Designing a minibinder against translation initiation factor IF-3

How can a small protein hold on to a surface crowded with charge? This site on IF-3, from a Planctomycetota bacterium, is made of strands and loops where lysines and arginines mingle with glutamates and a few hydrophobic side chains. Charged groups are costly to take out of water, so a binder has to offer them partners while also fitting the nonpolar atoms between them.

The target sequence is: MRINRQIRLPRVFLIDDQGEAIGEIDTADAIARAESAGLDLVEVSPNERPPVCKILDYGKHKYRQKKKQATQKSHQAKLKEVRVQPRTDEHDLQVRLKQANKFLEHGDKVLVSCRFKGREITHKEFGFRLMDRFRDELKMICKVEKDASMEGRRMTMMLAPLTLEQKKKLQKEADEAAKKASGDSQRKRRVITLAEQSEGSKPAENEAETSDA

The starting binder, which presents two helices to the site, is: HEMTPEERIEKLERQMEQVRKEMEQDERILRRLRRKLKIAKIELEENPERREEIMEEIEWYTARIEIFEEDMKEDEEELRRLRREIREVKREMQ

In silico complex, binder last:
Amino acid sequence: MRINRQIRLPRVFLIDDQGEAIGEIDTADAIARAESAGLDLVEVSPNERPPVCKILDYGKHKYRQKKKQATQKSHQAKLKEVRVQPRTDEHDLQVRLKQANKFLEHGDKVLVSCRFKGREITHKEFGFRLMDRFRDELKMICKVEKDASMEGRRMTMMLAPLTLEQKKKLQKEADEAAKKASGDSQRKRRVITLAEQSEGSKPAENEAETSDA
Amino acid sequence: HEMTPEERIEKLERQMEQVRKEMEQDERILRRLRRKLKIAKIELEENPERREEIMEEIEWYTARIEIFEEDMKEDEEELRRLRREIREVKREMQ
């Protein structure tokens, strides 16, 4: 999406910051008007001739567009449950891992859930071990959207498929790490890992109350 | 070694009590989740600038509610099974 001086056509159809259609105007005059308002000139309909441009706060607009696209992808994705038991054997676990892999590759979110019945609740480590297996074996095709946590007698974890941008980011980071490892003496910018960013969701809501057992 | 009919009934009654306790815990969780869902829907209407964030929370609460509702249904079926089994044992005692 082009903004301000990136808009190279000599004329644009302008919508002002109040939403009022000003009409066809010189691009330079539209830029000056946006600058006077402390805003940006944004090419919102580039395929029109003259292109339709709107005066708005581009940072806010870009943020809304990213959230809208993420919401649309989330609304298209289905949520599939993969159930495991605390004492799931290796054969059954591999079946569930393959099922989760299939759902994730199809673009669906996976809710991995483990229900503890009776005395099984005294061995929560079995559930966390299973959740670790899902996270670790599927990490190249998904991101943990909700960390493993207990709610009553059920442990849940949410896996989301990687977007194309997330796959590209992981590939770029892998390429930068390989370049750094190859002995290139040029200073490289530090890369913030995705793991440092992804752990912030809602662990606190599950502090209640397995003590009822 | 063979359990007496009285011992079998006692074992079944302990199983039913455990299922009831688990259902009570799940009901408390469901009430909390439904309340949070209601609040999130109100926040969605009052905070349109946060629409995508709040919609993700609504999706998350809804998914968990559905899971616990299915668990409650399974537990209701288990209680019915256990009640039938107790009736069969009592009939054998006549």
């Amino acid at each position: 999406m082009r903004i301000n001086r990136q808009i190279r056509l000599p004329r644009v159809f302008l919508i002002d910051d109040q939403g009022e259609a000003i009409g066809e105007i010189d691009t330079a005059d539209a830029i000056a008007r946006a600058e006077s308002a402390g805003l940006d000139l944004v090419e919102v309909s580039p395929n029109e001739r003259p292109p339709v441009c709107k005066i708005l706060d581009y940072g806010k607009h870009k943020y809304r567009q990213k959230k809208k696209q993420a919401t649309q992808k989330s609304h298209q994705a289905k949520l599939k449950e993969v159930r495991v038991q605390p004492r799931t054997d290796e054969h059954d676990l591999q079946v569930r891992l393959k099922q989760a892999n299939k759902f994730l590759e199809h673009g669906d979110k996976v809710l991995v859930s483990c229900r503890f019945k009776g005395r099984e609740i005294t061995h929560k480590e079995f559930g966390f071990r299973l959740m670790d297996r899902f996270r670790d074996e599927l990490k190249m095709i998904c991101k943990v959207e909700k960390d493993a946590s207990m709610e009553g007698r059920r442990m849940t974890m949410m896996l989301a498929p990687l977007t194309l941008e997330q796959k590209k980011k992981l590939q770029k980071e892998a390429d930068e790490a390989a370049k750094k490892a190859s002995g290139d003496s040029q200073r490289k910018r530090r890369v913030i890992t995705l793991a440092e960013q992804s752990e912030g969701s809602k662990p606190a809501e599950n502090e209640a109350e397995t003590s009822d057992a | 070694h063979e359990m007496t009919p009285e011992e079998r009934i006692e074992k079944l009654e302990r199983q039913m009590e455990q299922v009831r306790k688990e259902m009570e815990q799940d009901e408390r969780i469901l009430r909390r989740l439904r309340r949070k869902l209601k609040i999130a829907k109100i926040e969605l209407e009052e905070n349109p600038e946060r629409r995508e964030e709040i919609m993700e929370e609504i999706e998350w609460y809804t998914a968990r509610i559905e899971i616990f509702e299915e668990d409650m249904k399974e537990d209701e079926e288990e209680l019915r099974r256990l009640r039938r089994e107790i009736r069969e044992v009592k009939r054998e005692m006549q």

All structures and binding effects here are computed rather than measured, and the predictions may be mistaken. Each round edits the best design so far, called the incumbent, and is judged against it. Edited residues always belong to the binder.

What happens with Arg32→Glu and Asp75→Thr? Arg32, on the first helix, forms a salt bridge with target Glu151, and Asp75, on the second, forms one with target Arg115. The pair is predicted to be tolerated, and the incumbent stays. Glu32 has no lasting partner and Thr75 only grazes Arg115, so neither bridge seems essential, perhaps because other binder residues also pair with those target charges.

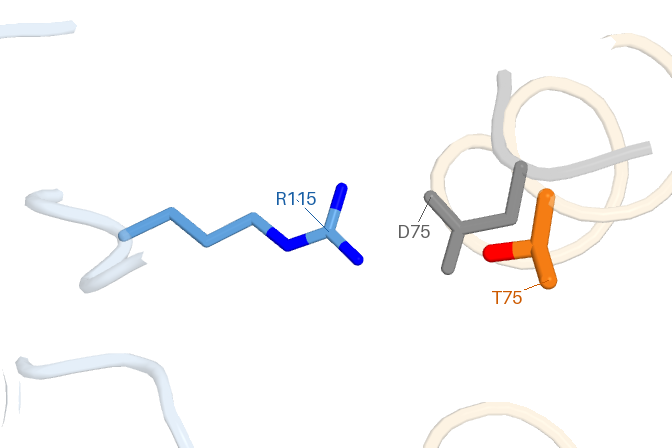
Asp75→Thr beside target Arg115, with the old side chain gray, the new one orange and target residues blue, as in all the close-ups. Dashes in these pictures mark polar contacts in a single prediction; only those that persist from model to model count as bonds in the text.

How do Tyr61→Arg and Phe68→Met fare on the second helix? Tyr61 has no regular target contact, while Phe68 rests against target Glu151 and Arg154. Predicted affinity decreases. The binder shifts, and neither new side chain engages the target. A flat ring may cover the nonpolar stems of those charged residues better than flexible methionine does, though Arg61 could also be responsible.

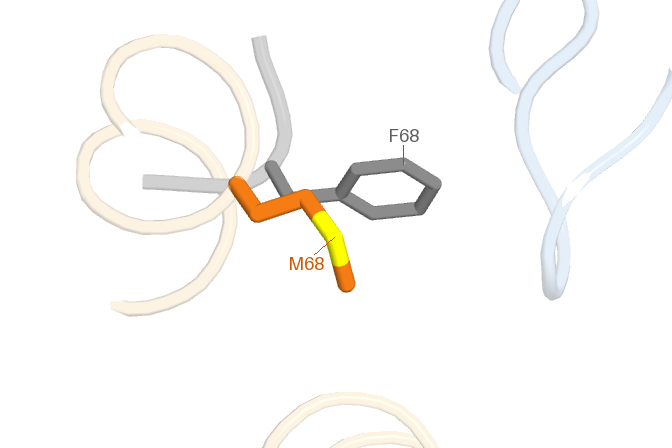
Phe68→Met, with the old binder overlaid on the new pose and no target residue near enough to draw.

What if Tyr61→Arg comes with Gln25→Tyr instead? Gln25, on the first helix, lies against target Gly152 in a loop. Predicted affinity decreases sharply. Tyr25 still meets Gly152 and Arg61 still has no partner, so the contacts leave the loss unexplained. Arg61 is common to this setback and the previous one, which makes it suspect without isolating it.

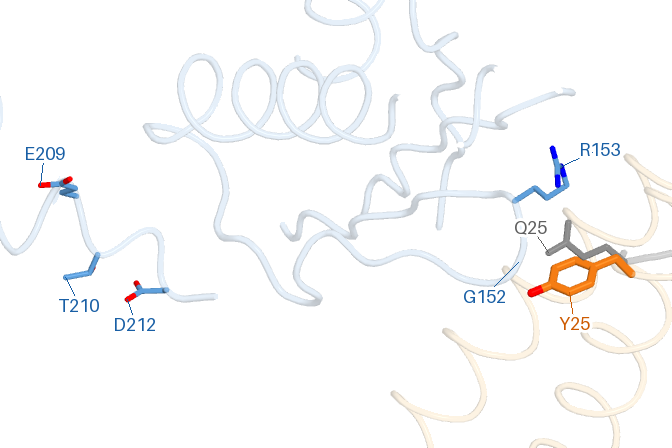
Gln25→Tyr near target Gly152 and Arg153.

Where do Glu22→Leu, Arg28→His, Arg50→Ala and Asp71→Ala lead? Glu22, on the first helix, pairs with target Arg153 and hydrogen-bonds to the backbone of target Gly118. Asp71, on the second, bridges target Arg83, Arg115 and Arg154, while Arg28 and the loop residue Arg50 have no steady partners. The set is predicted to be severely damaging. The binder can no longer be placed reliably, plausibly because acids facing an arginine cluster have become nonpolar.

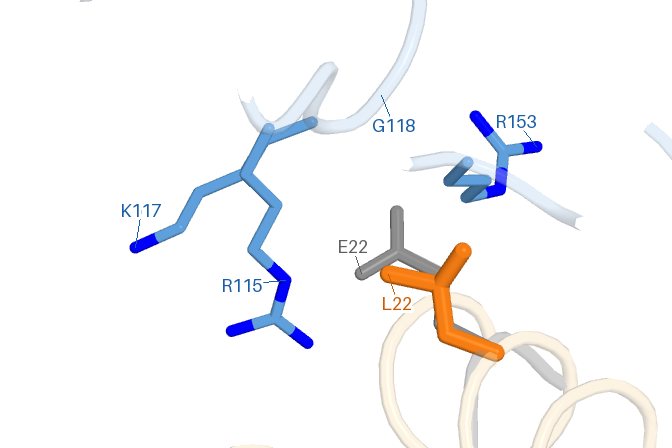
Glu22→Leu overlaid on the earlier pose, near target Arg115, Lys117, Gly118 and Arg153.

What comes of Ile29→Phe with Glu74→Leu? Ile29, on the first helix, sits against target Glu151, and Glu74, on the second, bridges target Arg83 and Arg115. There is a large decrease in predicted affinity, and no dependable binding position emerges. Leucine cannot answer the arginines' charge, and phenylalanine may fit poorly where isoleucine sat. Either could be the cause.

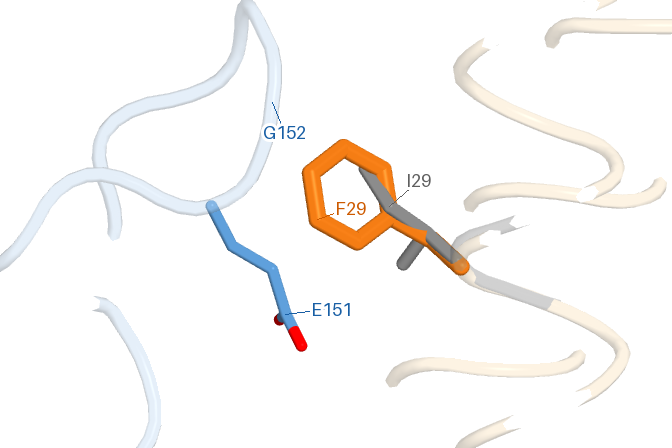
Ile29→Phe overlaid on the earlier pose, beside target Glu151 and Gly152.

How does the design respond to Arg32→Ala and Glu53→Arg? Arg32 pairs with target Glu151, whereas Glu53, on the second helix, has no regular partner. Predicted affinity is essentially unchanged, and the incumbent is kept. The binder shifts, with neither new residue holding the target. As in the first round, the Arg32 bridge looks dispensable.

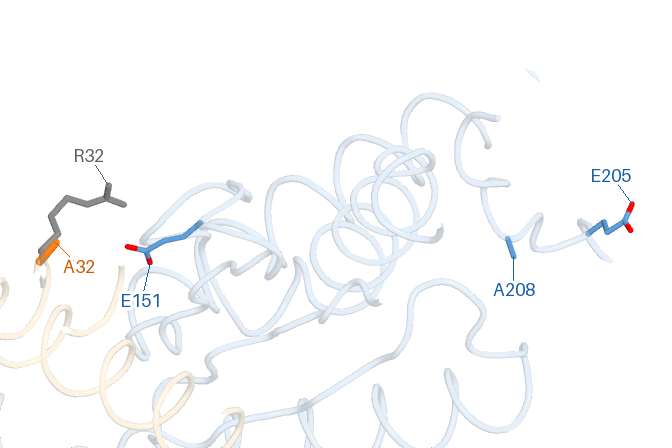
Arg32→Ala with target Glu151, Glu205 and Ala208.

What about Arg32→Tyr, Arg50→Gly, Arg51→Lys and Glu59→Ala together? Besides Arg32's bridge to target Glu151, these involve a bridge from Glu59, on the second helix, to target Lys109. Arg50 and Arg51 make no lasting target contact. The combination is predicted to be highly damaging, and the binder's placement becomes uncertain. Since Arg32 has proved replaceable, likelier causes include tyrosine's bulk, a loop loosened by glycine, or the loss of a polar group at 59.

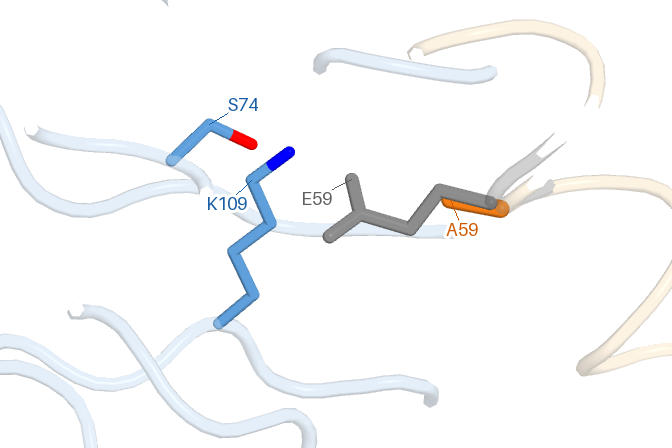
Glu59→Ala overlaid on the earlier pose, near target Ser74 and Lys109.

What do Glu22→Asp and Glu59→Gln do? Glu22 engages target Arg153 and the Gly118 backbone, and Glu59 pairs with target Lys109. Predicted affinity increases, and this design becomes the incumbent. The shorter Asp22 keeps the Arg153 bridge but lets go of Gly118. Gln59 trades its bridge for a hydrogen bond to the backbone of target Ala77, which an amide can donate and a carboxylate cannot. The binder also shifts, bringing its Ile42 against target Val44 and Val52 and its Glu45 to target Lys68. The gain may come from this new seating, and neither edit can claim it alone.

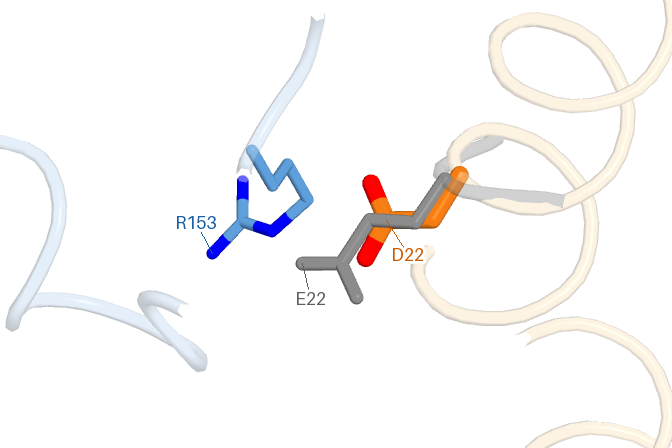
Glu22→Asp beside target Arg153, with the old binder overlaid on the new pose.

How do Leu44→Arg, Ala63→Trp, Phe68→Asn and Glu74→Gln affect this incumbent? Leu44, on the first helix, brushes target Lys68. On the second, Ala63 touches target Leu79, Phe68 touches target Glu151, and Glu74 bridges target Arg83 and Arg115. Predicted affinity decreases steeply, leaving no trustworthy model of the complex. Tryptophan may be too large at 63, but the lost ring and lost charge are equally plausible causes.

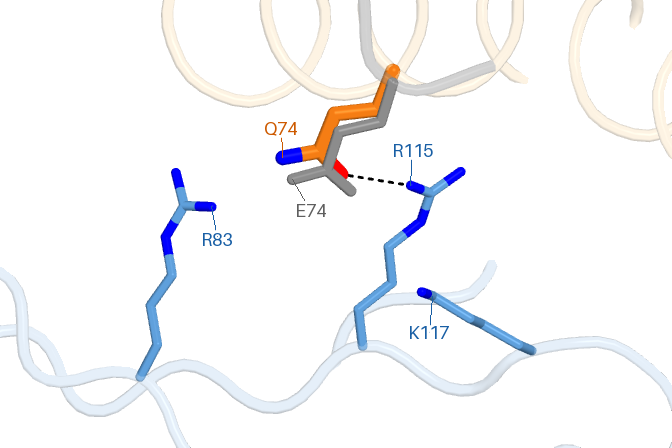
Glu74→Gln facing target Arg83, Arg115 and Lys117.

What follows from Ala63→Met and Ile67→Tyr, a helical turn apart? Ala63 touches target Leu79, and Ile67 lies against target Glu81, Leu111 and Arg154. The pair is predicted to be damaging. Yet Met63 extends its reach to target Glu81 and Leu111, and Tyr67 hydrogen-bonds to target Glu81 and Ser113. The contacts do not account for the decline, although two enlarged neighbors might strain the fit.

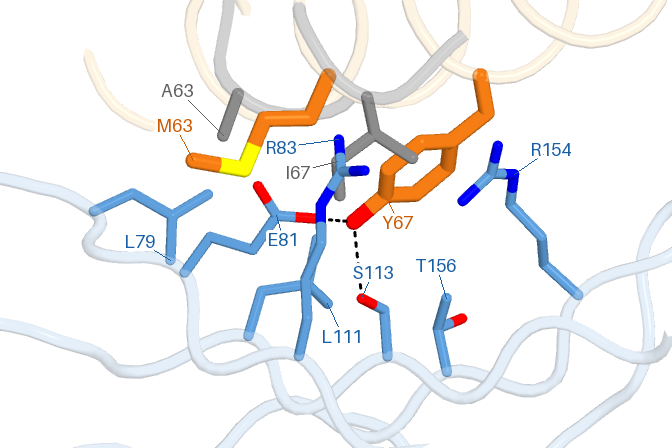
Ile67→Tyr and Ala63→Met among target Leu79, Glu81, Leu111, Ser113 and Arg154.

What is the effect of Arg35→Thr, Gln59→Arg, Trp60→Tyr and Glu74→Ala? Arg35, on the first helix, skims target Ala21, and Gln59 bonds to the target's Ala77 backbone. Trp60, on the second helix, covers target Leu111, Lys146 and Met158, and Glu74 bridges target Arg83 and Arg115. Predicted affinity decreases. Tyr60 exchanges Leu111 for target Leu79, Arg59 loses the backbone bond, and Thr35 and Ala74 have no partners. The missing polar links offer a likely explanation.

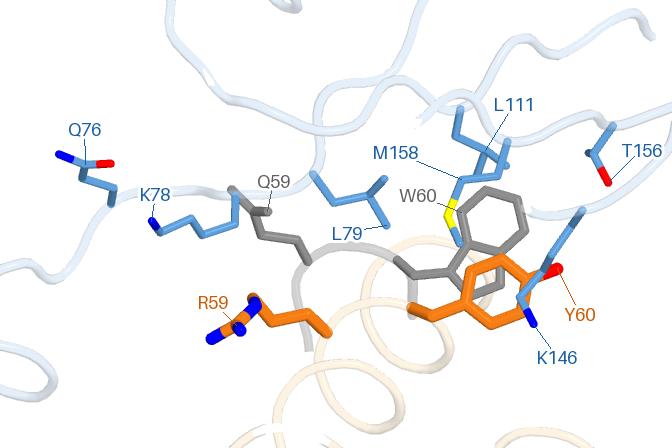
Trp60→Tyr and Gln59→Arg near target Lys78, Leu79, Leu111, Lys146 and Met158.

What results from Ile29→Asn and Glu52→Arg? Ile29 leans on target Glu151, while Glu52, early in the second helix, has no steady partner. The edits are predicted to be strongly damaging. Asn29 makes only glancing contact with target Glu151 and Gly152, and Arg52 finds nothing to hold. Together with the phenylalanine variant, this suggests that isoleucine's shape suits position 29, though neither edit was tested alone.

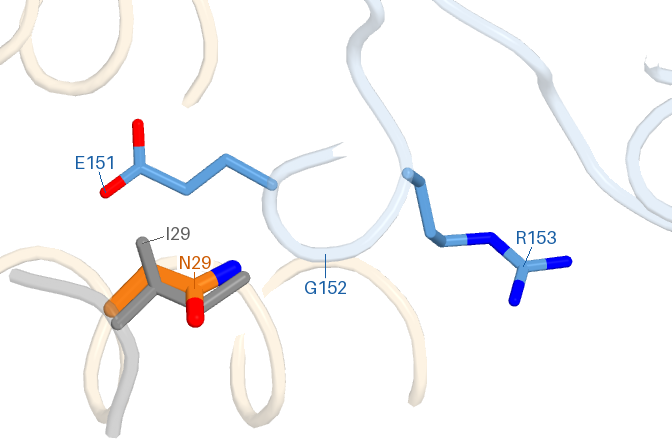
Ile29→Asn beside target Glu151, Gly152 and Arg153.

How does Ile67→Tyr behave alongside Ile39→Val? Ile39, on the first helix, contacts target Ala21, and Ile67 meets target Glu81, Leu111 and Arg154. A large decrease in affinity is predicted. Val39 loses its contact, and binder Glu46 loses its bridge to target Lys54. Tyr67 spreads onto target Arg83 and Ser113 without its earlier hydrogen bonds. Both Tyr67 designs lose ground, hinting that this spot prefers a compact side chain.

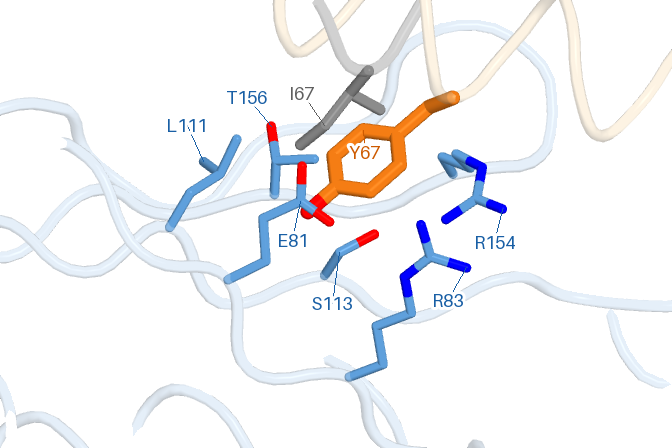
Ile67→Tyr among target Glu81, Arg83, Leu111, Ser113 and Arg154.

What happens with Glu56→Phe and Asp71→Glu on the second helix? Glu56 pairs with target Lys109 but lies near the like-charged target Glu145, and Asp71 bridges target Arg115 and Arg154. Predicted affinity decreases. Phe56 rests on Lys109 with no charge to offer, while Glu71 keeps both bridges but lies less snugly against Arg154. The lost ion pair or the longer acid could be at fault.

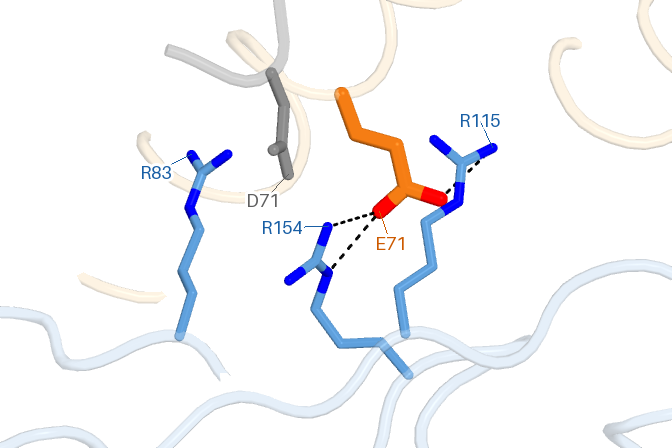
Asp71→Glu facing target Arg83, Arg115 and Arg154.

What do Lys38→Ala and Glu45→Ala change on the first helix? Lys38 lies against target Phe13 and Val52, and Glu45 pairs with target Lys68 and makes a backbone hydrogen bond with target Gln65. The edits are predicted to be tolerated, leaving the incumbent in place. Both alanines merely skim the target, and binder Gln59 gains a hydrogen bond to target Lys109. This outlying patch apparently contributes little.

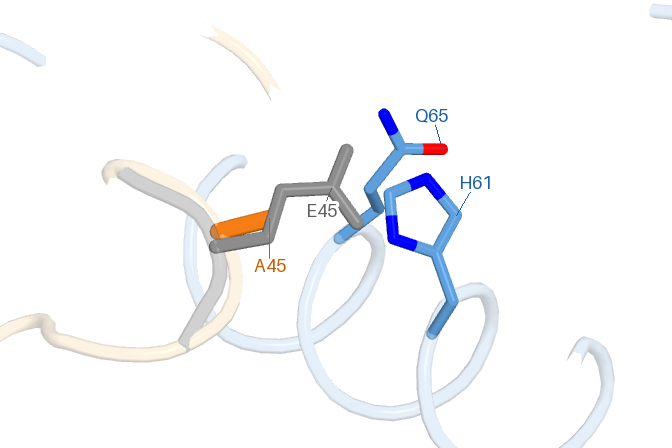
Glu45→Ala near target His61 and Gln65, with the old binder overlaid on the new pose.

How do Trp60→Tyr, Ala63→Leu, Met72→Leu and Arg80→Ile fare, all on the second helix? Trp60 covers target Leu111, Lys146 and Met158, Ala63 touches target Leu79, and the other two have no regular target contact. The set is predicted to be advantageous and becomes the incumbent. Tyr60 meets target Leu79, Lys146 and Met158, while Leu63 spans target Leu79, Glu81 and Leu111. Leu72 and Ile80 remain without partners. The binder shifts, releasing outlying contacts at Ile42 and Glu45, and Gln59 adds a bond to the target's Leu79 backbone. Leucine may cover the part of Leu111 that the smaller ring vacates. Tyr60 also appeared in a losing design, so the credit stays with the combination.

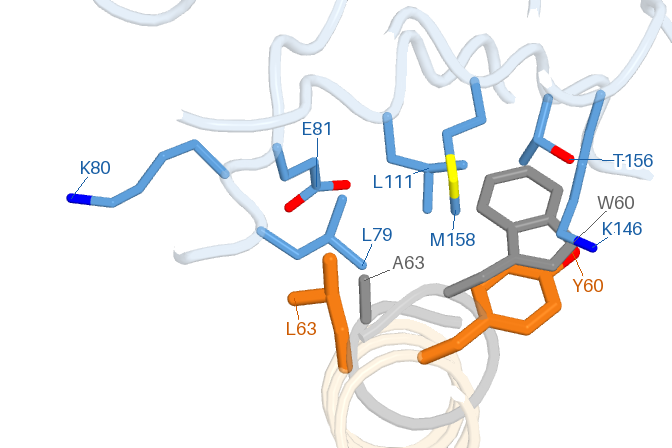
Trp60→Tyr and Ala63→Leu against target Leu79, Glu81, Leu111, Lys146 and Met158.

That design is the best overall, carrying Glu22→Asp, Glu59→Gln, Trp60→Tyr, Ala63→Leu, Met72→Leu and Arg80→Ile. Its interface is modelled with confidence, and its predicted affinity is far above the starting binder's.

Its sequence is: HEMTPEERIEKLERQMEQVRKDMEQDERILRRLRRKLKIAKIELEENPERREEIMEEIQYYTLRIEIFEEDLKEDEEELIRLRREIREVKREMQ

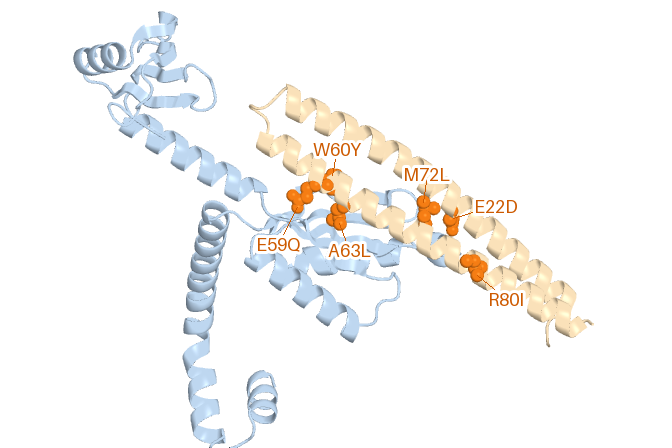
The final complex, with the target pale blue, the binder pale orange and the side chains that differ from the start as orange spheres.

What, then, does this target want? The predictions favor a nonpolar center ringed by matching charges. The center has an aromatic ring at binder position 60 and leucine at 63 over target Leu79, Leu111 and Met158, with isoleucine at 67 beside them. Ile29 and Phe68 cover target Glu151, which pairs with binder Arg64. Around them, the favored design puts acids at 22 for target Arg153, at 56 for Lys109, at 70 for Arg83, and at 26, 71 and 74 for Arg115, with Asp71 also reaching Arg154. An amide at 59 suits the target backbone at Ala77 and Leu79. Binder positions 32, 38, 45 and 75 look more forgiving.

The predictions disfavor designs that remove the acids at 22, 56, 71 or 74, replace Ile29 or Phe68, or introduce tyrosine at 25 or 67, tryptophan at 63 or arginine at 61. Because every edit came with others, these cautions are inferences from combinations.